# Minibinder mutations against an Absicoccus SseB family protein

The target was an SseB family protein from Absicoccus, possibly a single domain of it.

Target sequence: MLRAVWLFFTRRVMSLTNQIQSYMQEPTKTKLADTLILLCQNSLWMPMTILPKSGIKKVPDELIKGDRSYIPLFTDRKEIKDAYYNEFFWVRVSLPDLVDQYDAFVIDPFTTNFVIEKDLIEVIRQSRKEE

The site combined exposed strands, neighbouring loops and a helical stretch. Target Ile50, Ile56 and Phe89 offered hydrophobic surface, Asp61, Glu62 and Glu87 supplied negative charge, and Leu63, Tyr70, Val106 and Pro109 formed a further nonpolar patch. The starting binder, 70 residues long, met this site with two helices and extended loops.

Starting binder: NDDDEWRNRPPRTPEEAALLAKYRKGLMAMFKEAGYDTDNLSPNIEFTDEQAARIKRRFRRVANGEPDDD

All structures and changes in binding described here were computed, and none was checked by experiment. Each mutant was made from the baseline, the best binder up to that point.

## 1. N40S, K56F, F59H

Binder Asn40 grazed target Arg92. In the binder's second helix, Lys56 lay against target Ile56, and Phe59 against target Ile50, Leu51, Pro52 and Gly55.

The mutant ranked worse and had no reliable pose. A smaller, more polar histidine may have suited the nonpolar patch poorly, though any of the mutations could have been responsible.

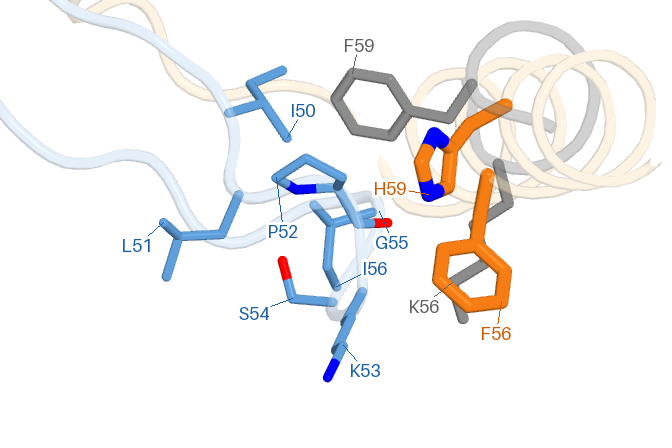
F59H and K56F overlaid on the baseline pose near target Ile50, Pro52 and Ile56, with old side chains gray, new ones orange and target residues blue. Dashes in these pictures mark polar contacts in a single prediction; the text counts only contacts that most of the models share.

## 2. W6A, A52W, F59M

The binder's loop residue Trp6 nestled among target Leu63, Ile64, Lys65, Tyr70, Val106, Pro109 and Val115, and hydrogen-bonded to Asn113. Binder Ala52 touched target Ile56, while Phe59 covered the patch around target Pro52.

Predicted affinity fell, and the binder could not be placed with confidence. Losing the broad indole ring was a likely cause, although tryptophan at position 52 may also have crowded the interface.

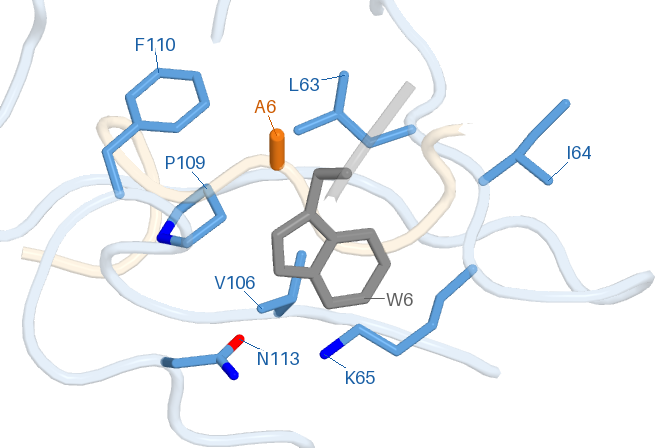
W6A overlaid on the baseline pose beside target Leu63, Val106, Pro109 and Asn113.

## 3. I45R

Binder Ile45, in a loop, hydrogen-bonded through its backbone to target Lys58.

This mutation alone ranked far worse and left the pose uncertain. The contacts did not explain it, since arginine can make the same backbone bond. Isoleucine may have supported the binder's fold, or the added charge may have been unwelcome near Lys58.

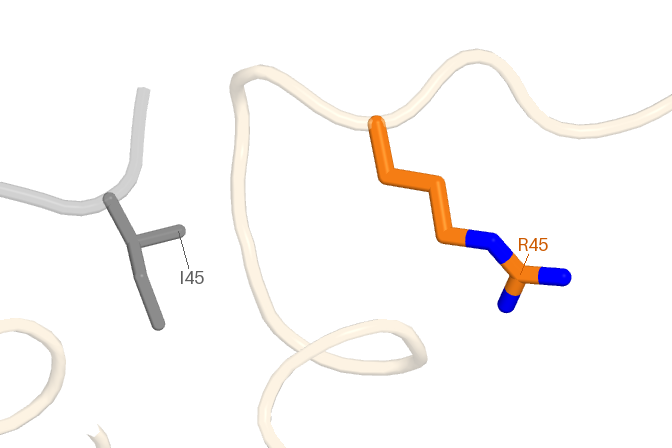
I45R overlaid on the baseline pose, with no target residue close enough to draw.

## 4. R7I

Binder Arg7 shared a backbone hydrogen bond with target Ile64.

The ranking hardly moved, and the baseline stayed. Isoleucine preserved the bond, suggesting that this loop position contributed mainly through its backbone.

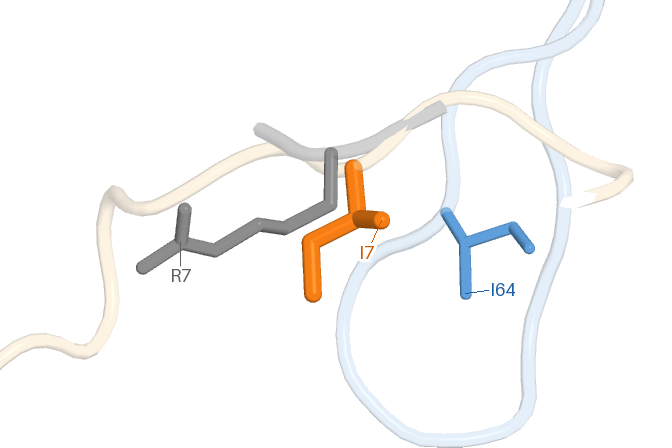
R7I next to target Ile64.

## 5. W6F, R12I, L41Q

Binder Trp6 filled its nonpolar patch, and Arg12 formed salt bridges with target Asp61 and Glu87 while touching Phe88. Binder Leu41 rested on target Val91 and paired its backbone with Arg92.

The combination was expected to hurt binding badly, and no dependable pose emerged. Each change offered a possible reason: phenylalanine lacks the indole's hydrogen-bond donor, isoleucine cannot form salt bridges, and glutamine is more polar than leucine.

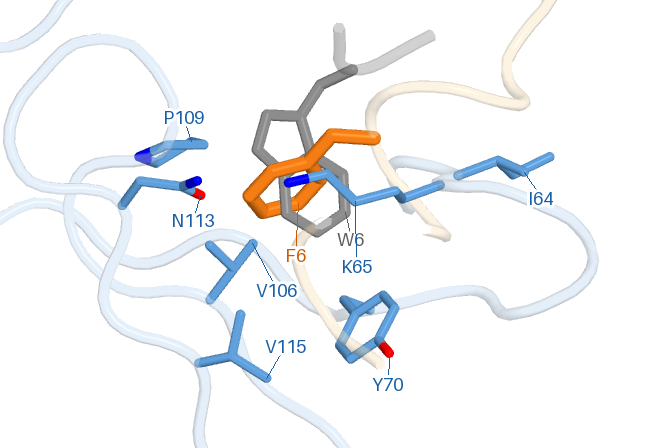
W6F overlaid on the baseline pose among target Tyr70, Val106, Pro109 and Asn113.

## 6. R24K

In the binder's first helix, Arg24 lay along target Asn86, Glu87 and Phe88, hydrogen-bonding to the Phe88 backbone.

Predicted affinity was essentially unchanged, so arginine stayed. The lysine bonded to the backbones of target Tyr85 and Phe88 and touched Phe89, while binder Arg9 switched its salt bridge from target Glu62 to Asp61. Either long, positive side chain apparently served at position 24.

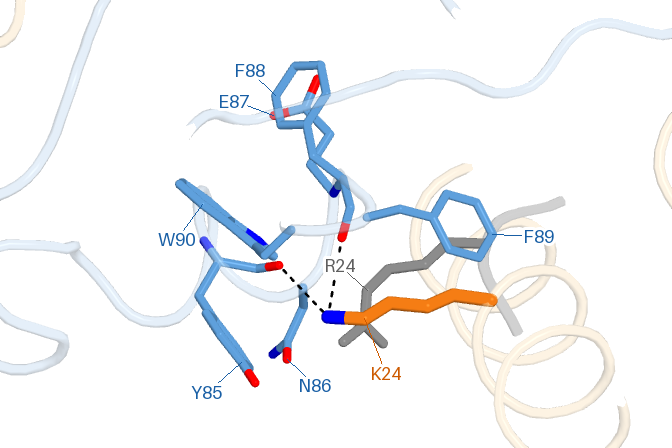
R24K beside target Tyr85, Phe88 and Phe89.

## 7. L27F, L41A, F59M

All were hydrophobic contacts: binder Leu27 met target Ile50 and Phe89, Leu41 met target Val91, and Phe59 met the patch around target Pro52.

This mutant ranked lower, without a trustworthy pose. The replacements were still nonpolar, so size and shape probably mattered at one or more of these positions.

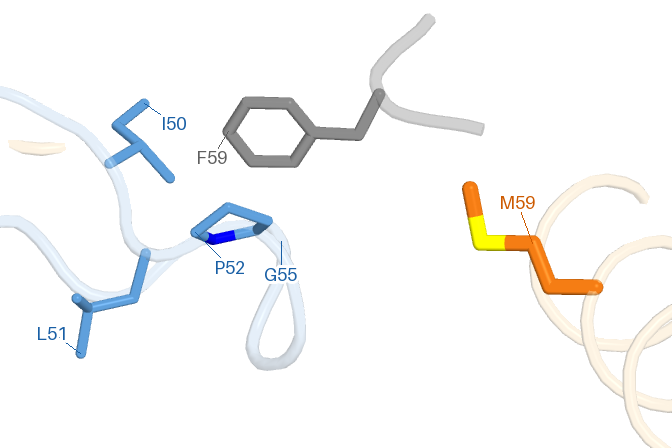
F59M overlaid on the baseline pose near target Ile50, Leu51, Pro52 and Gly55.

## 8. D4L

Binder Asp4, in the N-terminal loop, leaned on target Lys65.

The mutant ranked level with the baseline and was set aside. Leucine touched the same lysine, implying that the negative charge had added little.

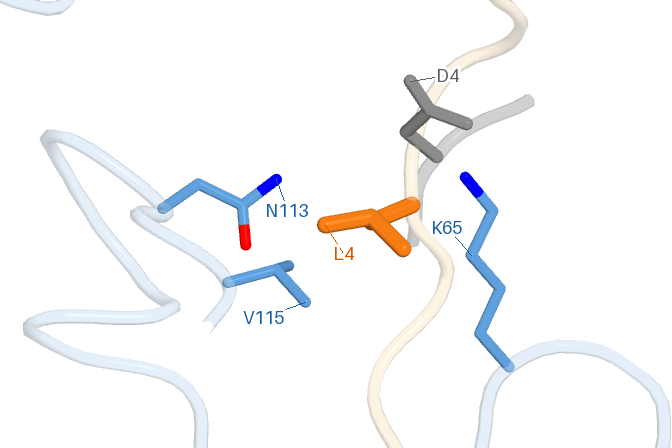
D4L near target Lys65, Asn113 and Val115.

## 9. R9K

The binder's loop residue Arg9 lay against target Glu62 and Ile64, forming a salt bridge with Glu62.

Predicted affinity rose, and this mutant became the baseline. Lysine kept those contacts and added a backbone hydrogen bond with Glu62 and a hydrogen bond to target Ser69. Its slimmer tip may have let the loop settle closer while retaining the charge.

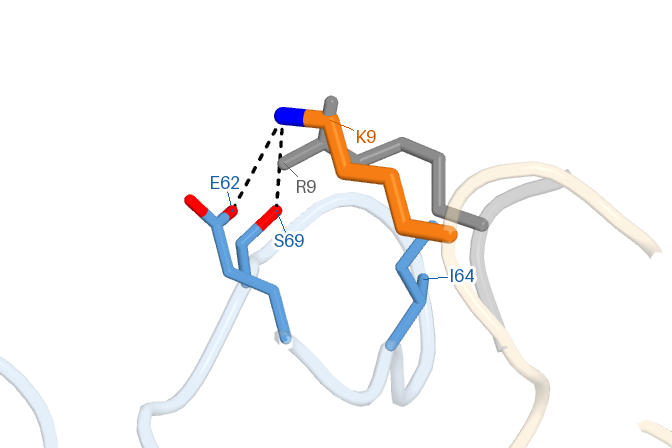
R9K with target Glu62, Ile64 and Ser69.

## 10. K25R, M28K, R60E

Binder Lys25 and Arg60, in the first and second helices respectively, had no lasting target contact. Binder Met28 only brushed target Phe89.

The mutant ranked far better, and all three mutations were carried forward. Binder Arg25 reached target Glu87, and Lys28 hydrogen-bonded to the backbones of target Tyr85 and Phe88 while lying against Asn86 and Phe88. Binder Arg24 gained a salt bridge to Glu87, whereas Glu60 made no steady contact. Positive groups plausibly suited this acidic residue and the nearby carbonyls, but no mutation was tested alone.

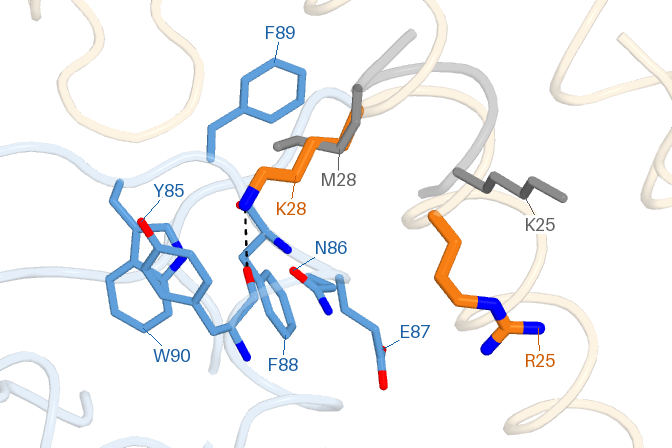
M28K and K25R near target Tyr85, Glu87 and Phe88, with the old binder overlaid on the new pose.

## 11. N8S, T38V, K56E

Binder Asn8 hydrogen-bonded to target Asp61, and Lys56 touched target Pro52 and Ile56. In the binder's middle loop, Thr38 rested on target Phe89 and paired its backbone with Trp90.

No clear change in rank followed, and the baseline was retained. Serine only skimmed target Asp61, Glu62 and Leu63, valine reproduced threonine's contacts, and glutamate kept Ile56 but lost Pro52. The effects were either small or offset one another.

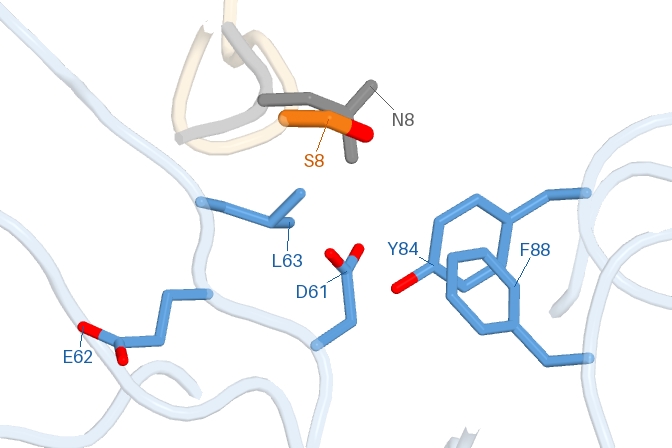
N8S near target Asp61, Glu62 and Leu63.

## 12. R7K, D39E, L41E

Binder Arg7 paired with the backbone of target Ile64, and Asp39 touched and hydrogen-bonded to target Tyr85. In this baseline, binder Leu41 sat on target Phe89 and bonded to the Trp90 backbone.

Predicted affinity dropped sharply, and no convincing pose was found. Since position 7 had tolerated isoleucine, the middle loop was the likelier cause, particularly the charge placed against Phe89.

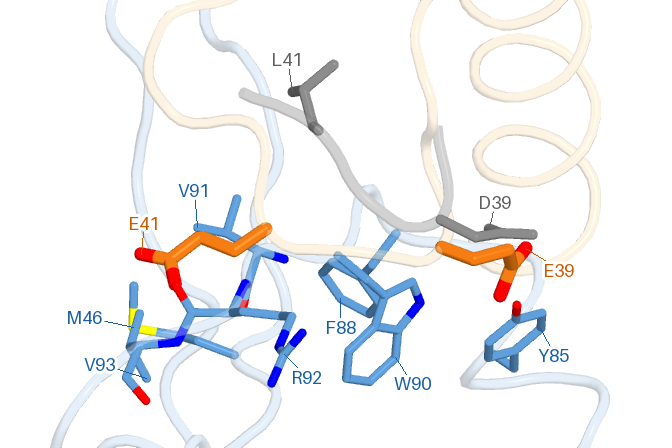
L41E and D39E overlaid on the baseline pose near target Tyr85, Trp90 and Val91.

## 13. T38V, S42D, V62A

Binder Thr38 touched target Phe89 and bonded to the Trp90 backbone. Neither binder Ser42, in the same loop, nor Val62, in the second helix, contacted the target consistently.

The set was expected to help and became the baseline. Val38 kept the same partners, and Asp42 and Ala62 still had none. Elsewhere, binder Trp6 gained packing against target Asn113, and Phe59 against target Leu51. Valine might suit an aromatic neighbour, but it had brought no net gain in mutant 11, so the cause remained unclear.

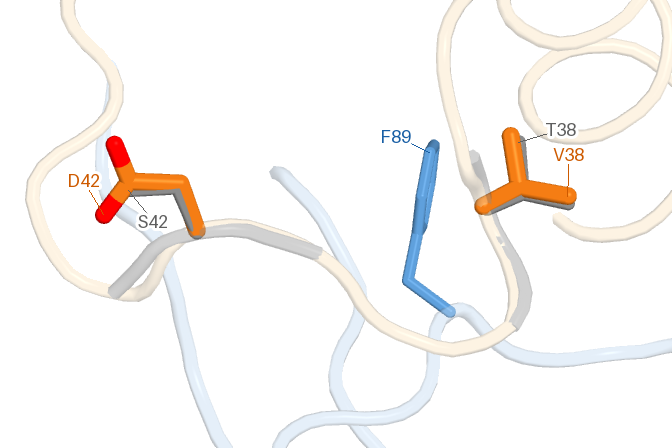
T38V and S42D with target Phe89.

## 14. K9R, K28M, V38T

These mutations restored starting residues. Binder Lys9 had engaged target Glu62 and Ile64, Lys28 the target's Tyr85 and Phe88 backbones, and Val38 target Phe89 and Trp90.

The mutant ranked much lower, with no credible pose. This fitted a role for the lysines' hydrogen bonds, although only position 9 had been tested separately.

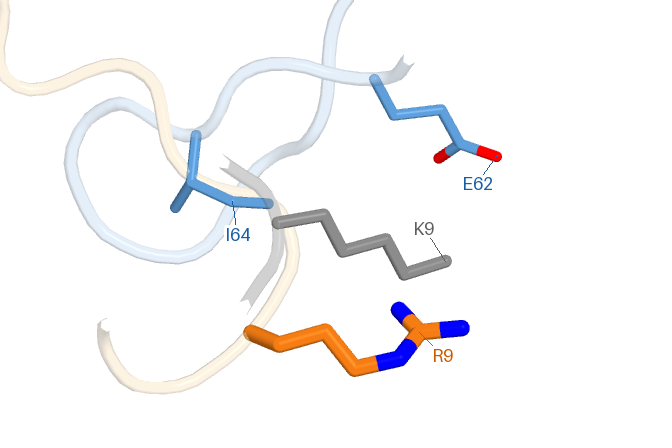
K9R overlaid on the baseline pose beside target Glu62 and Ile64.

## 15. R24M, L27I, I55V

Binder Arg24 touched target Thr49 and Phe88 and formed a salt bridge with Glu87. Binder Leu27 met target Ile50 and Phe89, and Ile55 met target Ile50 and Ile56.

Predicted affinity decreased. Methionine packed well but could not form the salt bridge, Ile27 kept leucine's partners, and Val55 touched only target Pro52. Lost charge and thinner coverage of Ile50 were both plausible causes.

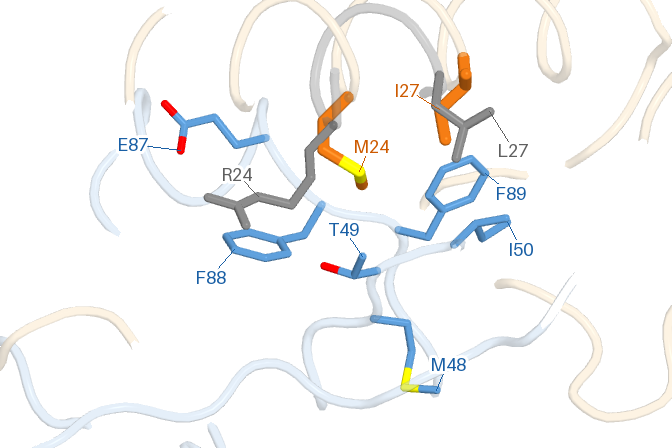
R24M and L27I near target Thr49, Ile50, Glu87 and Phe89.

## 16. Y23S, R25N, K28E

Along the binder's first helix, Tyr23 hydrogen-bonded to the backbone of target Ile50, Arg25 touched target Glu87, and Lys28 bonded to the target's Tyr85 and Phe88 backbones.

The result ranked far worse. None of the replacements held a steady contact, binder Arg24 lost its salt bridge, and Phe31 left target Ile50 and Phe89. New salt bridges from binder Arg12 to target Asp61 and Glu87 did not compensate. Shorter side chains and a reversed charge probably loosened this helix from the target.

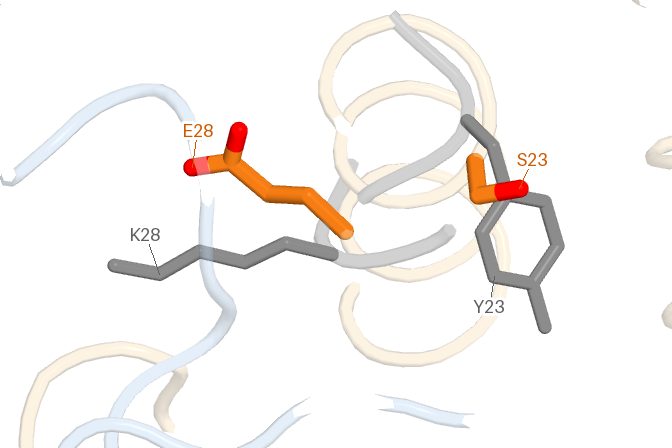
K28E and Y23S with the old binder overlaid on the new pose and no target residue close enough to draw.

## The final design and what the target wants

Mutant 13 was the best overall, carrying R9K, K25R, M28K, T38V, S42D, R60E and V62A. It ranked far better than the start, and its interface was predicted with confidence.

Final binder: NDDDEWRNKPPRTPEEAALLAKYRRGLKAMFKEAGYDVDNLDPNIEFTDEQAARIKRRFERAANGEPDDD

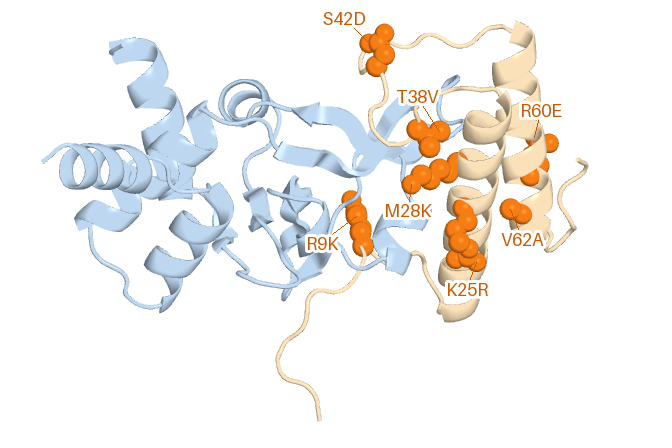
The final complex, with the target pale blue, the binder pale orange and side chains that differ from the start as orange spheres.

The predictions favored long, positive side chains facing the target's acidic residues and exposed backbone: lysine at binder position 9 beside target Glu62, and Arg24, Arg25 and Lys28 along target Tyr85 to Phe88. Binder positions 4 and 7 tolerated hydrophobic replacements.

They also favored keeping the binder's nonpolar contacts: Trp6 in the patch around target Val106, Leu27 and Phe31 on target Ile50 and Phe89, Phe47 and Ile55 on target Ile50 and Ile56, and Phe59 on target Leu51 and Pro52. Binder Val38 and Leu41 combined packing on target Phe89 with backbone bonds to Trp90, and binder Tyr23 bonded to the target's Ile50 backbone.

The changes to avoid were arginine at binder position 45, shrinking Trp6, replacing Phe59, making Leu41 small or polar, and stripping positive charge from the first helix. Only the first of these was tested in isolation, so the others remain inferences from combined mutations.